# Fitting a nanobody to an acidic patch on a lipoate-protein ligase

A phenylalanine sits on a strand of the target, with an aspartate in the loop just before it and a glutamate-rich helix just beyond. This is the site addressed here on a lipoate-protein ligase from Bacteria candidate phyla, whose sequence may represent one domain of the enzyme. The binder is a nanobody. All structures and changes in binding are computed predictions, unconfirmed by measurement.

Target sequence: MQRAIYKVPDGKLIKILLEEEGGSISSIQITGDFFIYPEENIEQLEHALRGCTREEKALTERLEKFQHESPTEFFGLDIPSLVHTILLAQ

Starting nanobody: QVQLVESGGGLVQPGGSLRLSCVASGFTFSDSIMNWFRQAPGKEREFVAGVGWLDGSTYYADSVKGRFTVSRDDAKNTVYLQMNSLKPEDTGVYYCKRRNQETRESLWGQGTQVTVSS

The two are predicted to dock like this:
Amino acid sequence: MQRAIYKVPDGKLIKILLEEEGGSISSIQITGDFFIYPEENIEQLEHALRGCTREEKALTERLEKFQHESPTEFFGLDIPSLVHTILLAQ
Amino acid sequence: QVQLVESGGGLVQPGGSLRLSCVASGFTFSDSIMNWFRQAPGKEREFVAGVGWLDGSTYYADSVKGRFTVSRDDAKNTVYLQMNSLKPEDTGVYYCKRRNQETRESLWGQGTQVTVSS
Repeated sequence: MQRAIYKVPDGKLIKILLEEEGGSISSIQITGDFFIYPEENIEQLEHALRGCTREEKALTERLEKFQHESPTEFFGLDIPSLVHTILLAQ
Repeated sequence: QVQLVESGGGLVQPGGSLRLSCVASGFTFSDSIMNWFRQAPGKEREFVAGVGWLDGSTYYADSVKGRFTVSRDDAKNTVYLQMNSLKPEDTGVYYCKRRNQETRESLWGQGTQVTVSS
């Protein structure tokens, strides 16, 4: 289980717990004092990240595809800050 | 067990104000995001405002920004929604919602009716 905690500048705390298999995300939990709407989309977003390699471009593209397909409002974080936090996890 | 109870709804004229309260029992707010939602007749329930738990940061739907203020009082396990400059389109049942950050379980209150009419 790898962990990261990151305070987004002018934003909120992001906490990540993740596991990898073969260099790809096998499970991820994203929590913190940010808000997203619809709130249920966080679970779909976590699911969408499974199988993604922990690389900036791959993560960004996966999250942008998710956002386009399942419109979600982010408050206190954004895709770059979420990617940054995922890459910090150790 | 755990519950949320809203109060403070009522009938008010356009331009008026109301303050809603949501009291929690059976848990403390310290690790919960607390939200207000509303549902107008014939419409889906929509997000209105919310307050986070770490630093008390607030979030608002565009339709209420500048008119509504959400706040929390952890000592009283209460979240408030101050509604100013009310419009007929603000009419609906207002619900308090708590989301547990760890379990992702949601708890809804029973709602309080707000009617804005001349």

Numbering runs sequentially along each chain, without an antibody numbering scheme. In the starting model, binder residues F37, F47 and Y59 meet the target's aromatic F35, Y37 and F75. CDR2 lies beside target K12 and D33, while CDR3 faces the helix bearing E39, E40, I42, E43 and E46. Mutations are always in the binder, and each candidate is compared with its parent, the best design so far.

## 1. Positions 33 and 57

The first candidate changes I to T at position 33 in CDR1 and S to D at position 57 in CDR2. I33 grazes target G32, F34 and F35, while S57 hydrogen-bonds to target K12. Introduced into this binder, the pair is predicted to be neutral for binding, and the parent stays. T33 only brushes F35. D57 gains a salt bridge to K12, perhaps offset by the loss of backbone hydrogen bonds from binder W53 and L54 to target D33.

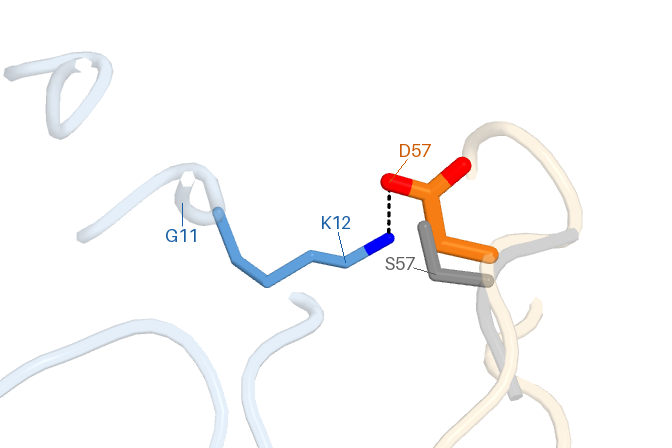
S to D at position 57 beside target G11 and K12, with the old side chain gray, the new one orange and target residues blue. In every panel, a dashed line is a polar contact in that particular model; some don't hold up in repeat predictions, and the text doesn't count them.

## 2. Positions 52 and 99

Here G becomes S at position 52 in CDR2, and R becomes Y at position 99 in CDR3. G52 skims target D33, while R99 lies against target E39 and pairs with E43. Once both mutations are made, the modelled interaction is about as strong as before, and neither is kept. S52 stays peripheral. Y99 retains E39 but gives up the salt bridge, and CDR2 loses its backbone hydrogen bonds to D33. New contact between binder I33 and target F35 may compensate.

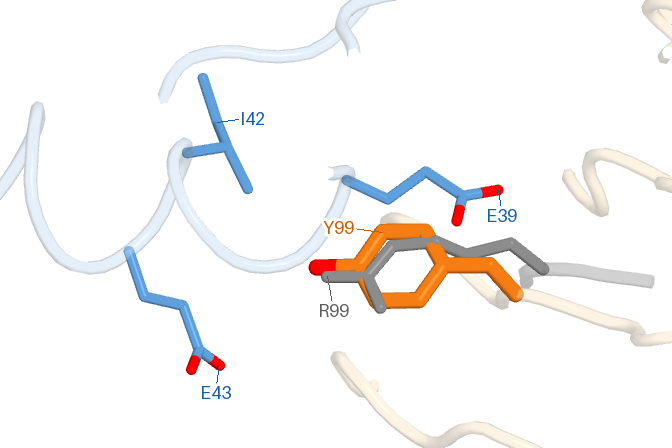
R to Y at position 99, with target E39, I42 and E43.

## 3. Position 57

This candidate changes S to A at position 57, removing the hydroxyl that bonds to target K12. When you put alanine here, predicted affinity holds, and the parent is retained. A57 still rests against K12. The hydrogen bond seems dispensable, possibly because binder D55 already pairs with that lysine.

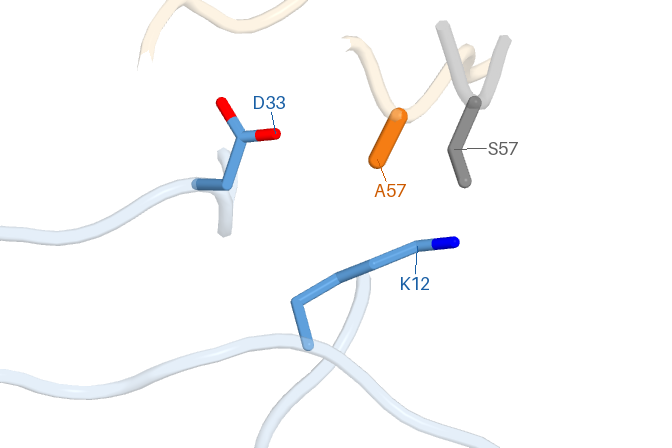
S to A at position 57, with target K12 and D33.

## 4. Positions 99 and 106

Two CDR3 mutations come together: R to F at position 99 and S to T at position 106. R99 contacts target E39 and E43, whereas S106 has no steady partner. What this variant does to predicted binding is improve it greatly, and it becomes the parent.

F99 spreads across target E39, E40 and I42, and T106 hydrogen-bonds to E40. Binder I33 and Q101 also settle against target F35 and T31, respectively, although some other CDR1 and CDR2 contacts lapse. Even an acidic helix offers nonpolar surface, here an isoleucine and the carbon stems of glutamates. Covering it may be worth more than an exposed salt bridge, but this candidate cannot divide the credit between its mutations.

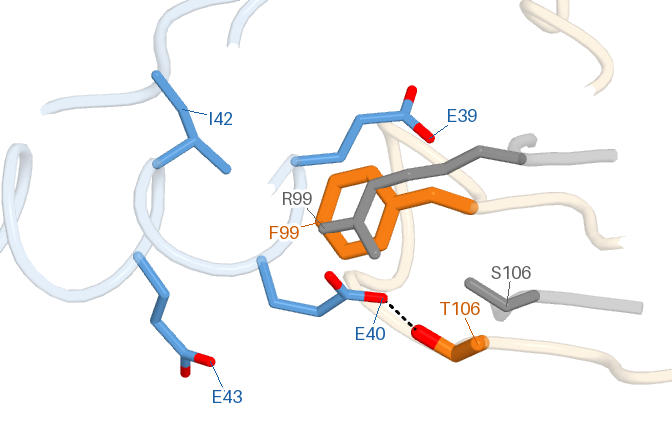
R to F at position 99 and S to T at position 106, with target E39, E40, I42 and E43.

## 5. Position 55

In CDR2, D becomes Y at position 55. D55 forms a salt bridge with target K12 but also sits near the like-charged target D33. With this mutation, the binder is expected to end up binding worse, so D55 stays. Y55 makes only glancing contact with target L13 and D33. The lysine pairing apparently matters more than relief from repulsion or the contacts that binder W53 and L54 gain.

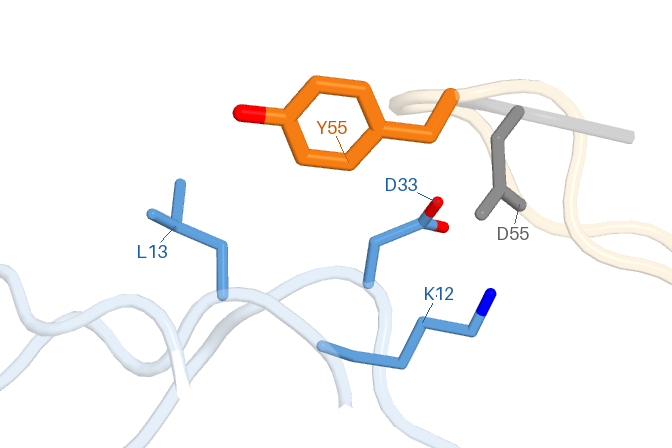
D to Y at position 55, with target K12, L13 and D33.

## 6. Position 54

The mutation is L to I at position 54, where the leucine leans on target D33. Introduced into the parent, it is a neutral change for computed binding and is not adopted. I54 keeps the same partner, and binder W53 picks up target G32. Rearranging a hydrocarbon side chain probably offers little to a carboxylate.

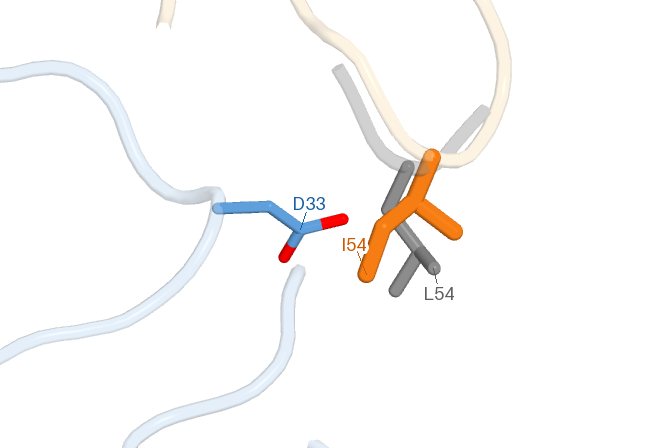
L to I at position 54, with target D33.

## 7. Position 54

The same leucine, resting on target D33, now changes from L to R. Once this mutation is made, the predicted interaction is strengthened, and R54 is carried forward. The arginine preserves the contact and adds a salt bridge to D33, while the close approach of binder D55 to that aspartate disappears. Since isoleucine makes no clear difference, complementary charge is the likely explanation.

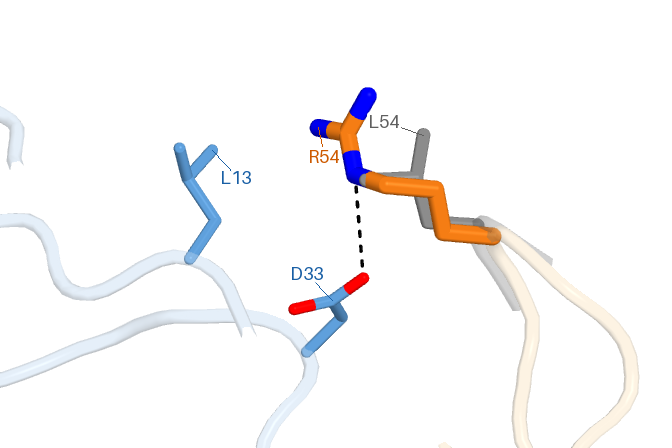
L to R at position 54, with target L13 and D33.

## 8. Positions 102 and 104

This candidate changes E to D at position 102 and R to E at position 104, both in CDR3. E102 hardly reaches target Q29. R104 bonds to the backbone of target I30, lies along I42 and E43, and pairs with E46. When you put both mutations into the binder, predicted affinity falls sharply, and the parent stays. The model cannot place the binder reliably, so new contacts are unknown. Repulsion between E104 and the helix glutamates is plausible, though D102 may contribute.

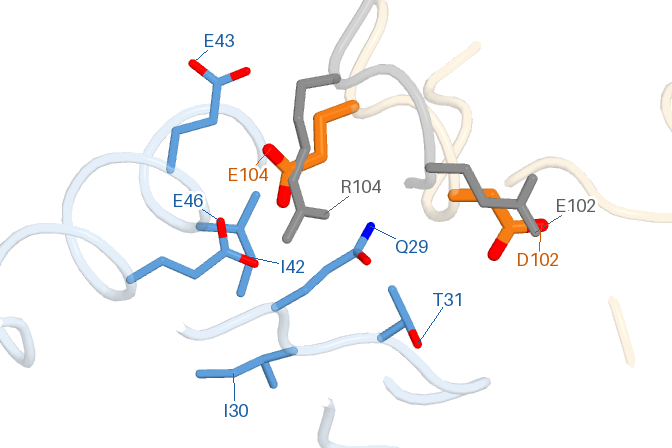
R to E at position 104 and E to D at position 102, with target Q29, I30, T31, I42, E43 and E46.

## 9. Positions 33 and 99

Next, I becomes A at position 33 and F becomes W at position 99. I33 sits against target F35, and F99 covers target E39, E40 and I42. Relative to the parent, this variant greatly reduces predicted binding and is discarded. A33 loses F35 and merely grazes E39. W99 extends to E43, but binder R104 loses contact with I42. The smaller residue may leave a gap, the larger may crowd its neighbour, or both.

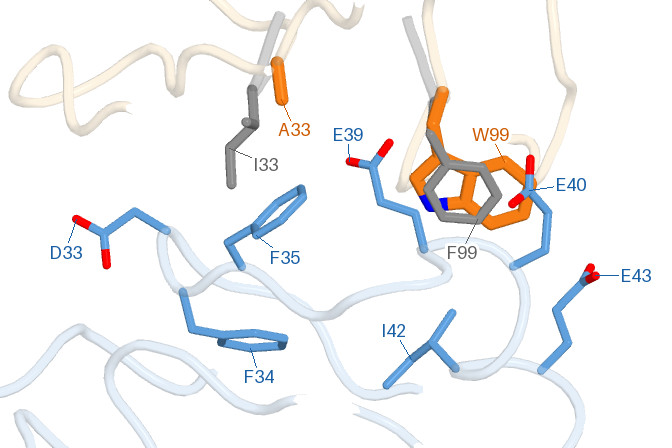
F to W at position 99 and I to A at position 33, with target D33, F34, F35, E39, E40, I42 and E43.

## 10. Positions 59 and 106

The mutations are Y to F at position 59 in CDR2 and T to I at position 106. Y59 nestles against target F35 and F75, while T106 hydrogen-bonds to target E40. With this pair, the binder ends up binding far worse in the model, and the parent is retained. F59 keeps both aromatic partners, whereas I106 touches E40 without being able to bond to it. That lost bond is the more visible cause, but each mutation removes a hydroxyl and neither is tested alone.

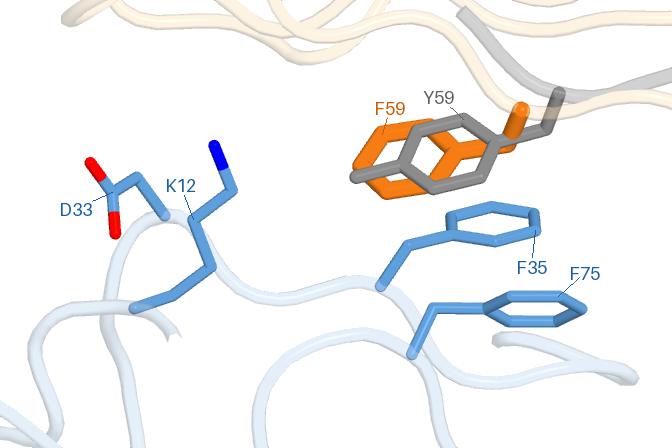
Y to F at position 59, with target K12, D33, F35 and F75.

## 11. Position 101

In CDR3, Q becomes G at position 101. Q101 lies on target T31 and hydrogen-bonds to the backbone of G32. Introduced into this binder, glycine is a large setback for predicted binding, so Q101 stays. No dependable arrangement of the complex emerges. Removing the side chain probably costs an anchor, and glycine may also loosen the loop.

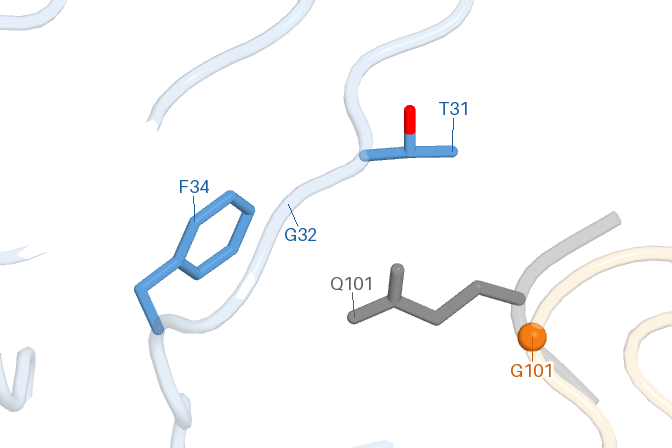
Q to G at position 101, with target T31, G32 and F34.

## 12. Positions 54 and 99

This candidate changes R to L at position 54 and F to R at position 99, restoring their starting identities. R54 pairs with target D33, and F99 spans target E39, E40 and I42. Once both are replaced, the modelled interaction is severely undermined, and the parent stands.

L54 trades the salt bridge for a backbone hydrogen bond and contact with target L13. R99 regains its pairing with E43, but neither it nor binder R104 now covers I42, and T106 loses its bond to E40. Threonine at 106 thus seems insufficient by itself and may rely on F99 to position it.

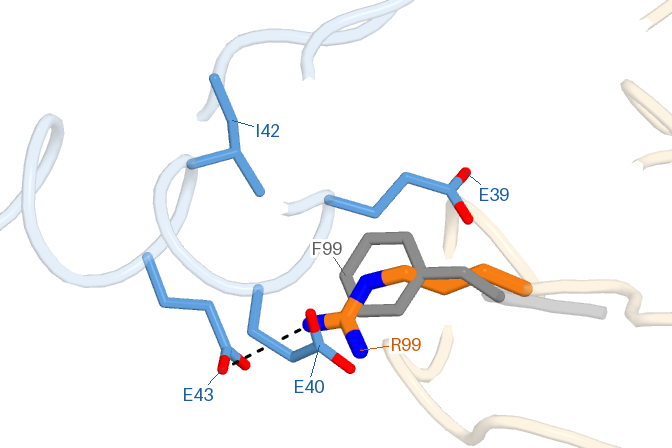
F to R at position 99, with target E39, E40, I42 and E43.

## 13. Positions 59 and 106

Here Y becomes L at position 59, and T again becomes I at position 106. The old residues contact target F35 and F75, and target E40, respectively. When you put this pair into the binder, computed affinity drops steeply, and neither is kept. L59 still meets both rings, but I106 scarcely reaches E40. Binder F99 loses target E40 and I42, and R104 loses E43. Candidate 10 also carries I106, which casts suspicion on it, although both candidates lack Y59 too.

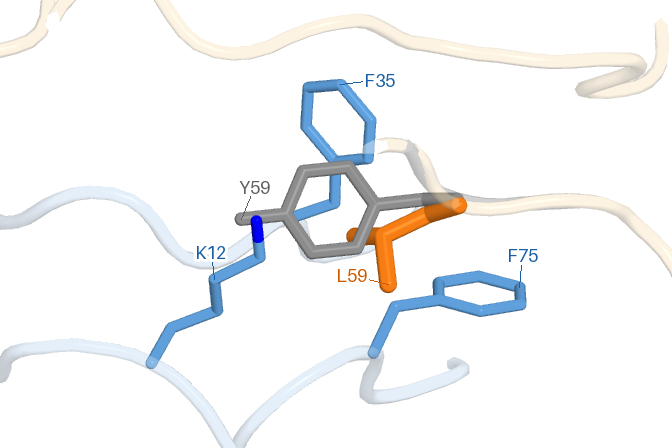
Y to L at position 59, with the old binder laid onto the new pose beside target K12, F35 and F75.

## 14. Positions 54 and 99

The mutations are R to I at position 54, which pairs with target D33, and F to Y at position 99, which covers target E39, E40 and I42. What this variant does to expected binding is reduce it, so the parent remains. Y99 keeps the same partners. I54 touches target L13 and makes a backbone hydrogen bond to D33, but the salt bridge is gone. Given candidates 6 and 7, losing arginine could explain the decline without any penalty from tyrosine.

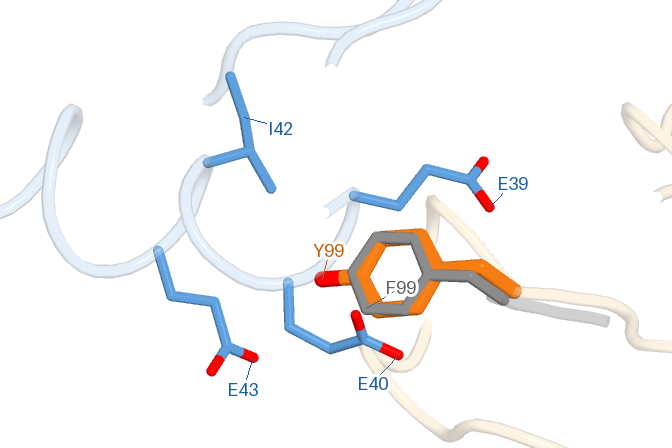
F to Y at position 99, with target E39, E40, I42 and E43.

## 15. Position 33

In CDR1, I becomes H at position 33, where isoleucine rests against target F35. With histidine, the binder is predicted to bind about as well as before, and I33 is retained. H33 maintains contact with F35 and also reaches target D33. Its ring appears to be an adequate substitute for the branched hydrocarbon.

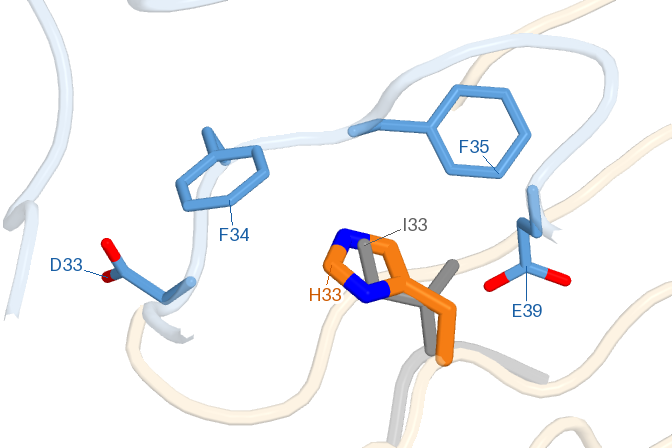
I to H at position 33, with target D33, F34, F35 and E39.

## 16. Position 53

This candidate changes W to L at position 53 in CDR2, where the tryptophan lies over target D33. Introduced into the parent, leucine is a major setback for modelled binding and is rejected. L53 only skims target G32 and D33, although binder N35 gains contact with target F35. Leucine probably cannot cover the loop as the broad indole ring does.

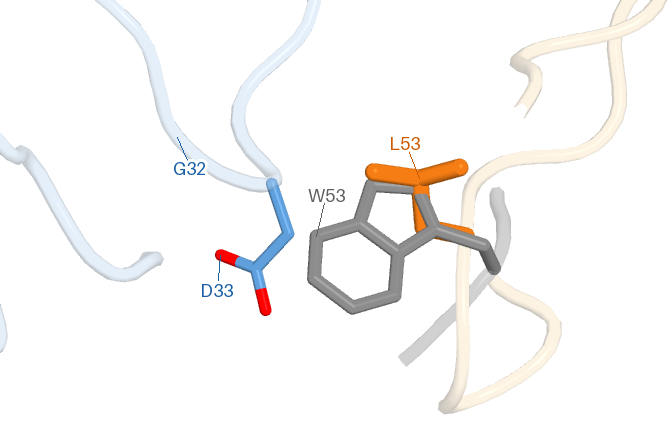
W to L at position 53, with target G32 and D33.

## 17. Positions 53 and 57

Now W becomes R at position 53, and S becomes E at position 57. W53 covers target D33, and S57 bonds to target K12. Once these mutations are made, the predicted interaction is weakened, and the parent stays. R53 bonds to the backbone of target G32 and pairs with D33, while E57 pairs with K12. These gains may be redundant, since binder R54 and D55 already serve those charges. Loss of the indole is a plausible cost, though E57 is not tested separately.

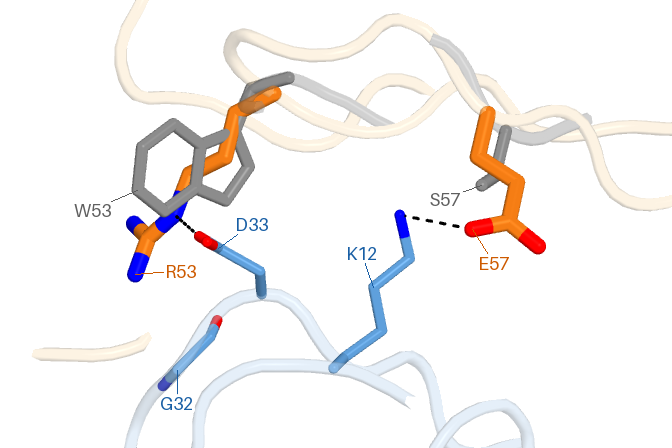
W to R at position 53 and S to E at position 57, with target K12, G32 and D33.

## 18. Position 104

In CDR3, R becomes H at position 104. R104 contacts the backbone of target I30, lies along I42 and E43, and forms a salt bridge with E46. When you put histidine here, predicted affinity rises, and this candidate becomes the parent. H104 rests against E43 and hydrogen-bonds to E46, giving up the other contacts. The contacts alone do not explain the gain, though a shorter side chain may be less costly to hold in place.

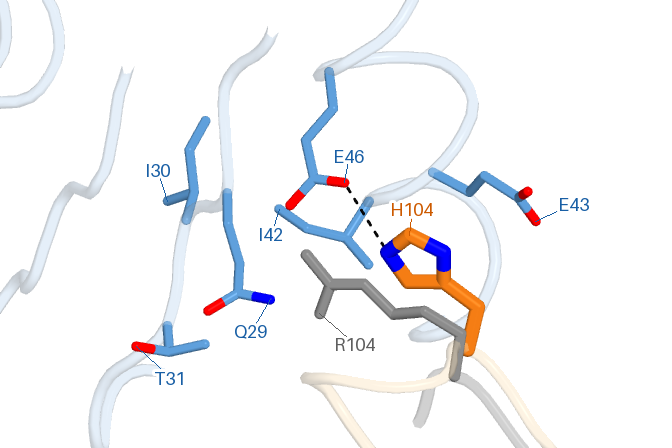
R to H at position 104, with target Q29, I30, T31, I42, E43 and E46.

## 19. Position 33

The mutation is I to P at position 33, where isoleucine contacts target F35. Relative to the parent, this variant greatly reduces computed binding, so I33 stays. P33 loses F35 and only brushes target F34 and E39. Besides giving up that contact, proline restricts the backbone and may distort CDR1.

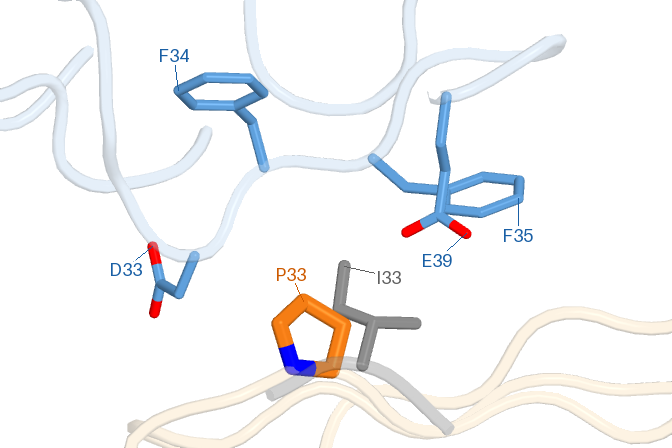
I to P at position 33, with target D33, F34, F35 and E39.

## What the target asks of a binder

The best design is candidate 18, which carries L to R at position 54, R to F at 99, R to H at 104 and S to T at 106. It is predicted to bind far better than the starting nanobody, and its interface is modelled with confidence.

Final sequence: QVQLVESGGGLVQPGGSLRLSCVASGFTFSDSIMNWFRQAPGKEREFVAGVGWRDGSTYYADSVKGRFTVSRDDAKNTVYLQMNSLKPEDTGVYYCKRFNQETHETLWGQGTQVTVSS

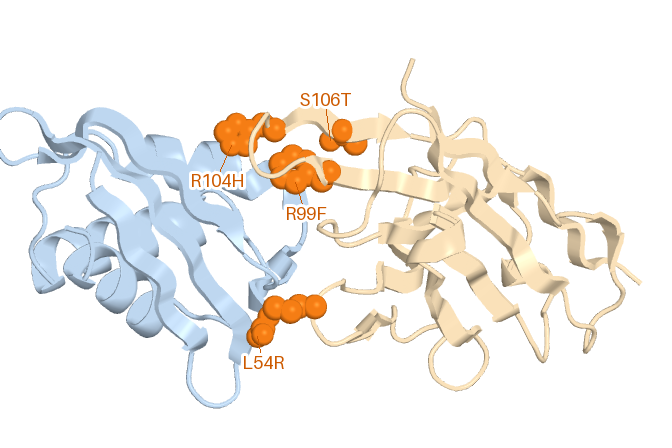
The whole final complex, with the target pale blue, the binder pale orange and side chains that differ from the start shown as orange spheres.

Along the target's acidic helix, the predictions favor a mixture of nonpolar cover and polar bonds. Binder F99 covers E39, E40 and I42, while the hydroxyl of T106 bonds to E40; these residues are introduced together and may work together. H104 bonds to E46 and is preferred to arginine. Binder K97 and N35 also engage the helix, but are never varied.

Around target T31, G32 and D33, the predictions favor a broad ring at binder position 53, a positive charge at 54 and glutamine at 101. Target K12 is best met by keeping binder D55, while position 57 appears tolerant. Target F35 suits a substantial side chain at binder position 33, either isoleucine or histidine. Binder Y59 and the untested framework residues F37 and F47 complete the aromatic contact.

The changes to avoid, on these predictions, are proline at 33, leucine at 53, tyrosine at 55 and glycine at 101. Glutamate at 104, isoleucine at 106, alanine at 33, tryptophan at 99 and replacements for Y59 are also suspect, though each appears only alongside another mutation. Added salt bridges are not favored in themselves: charge helps at position 54, but it does not appear to replace the rings at 53 and 99.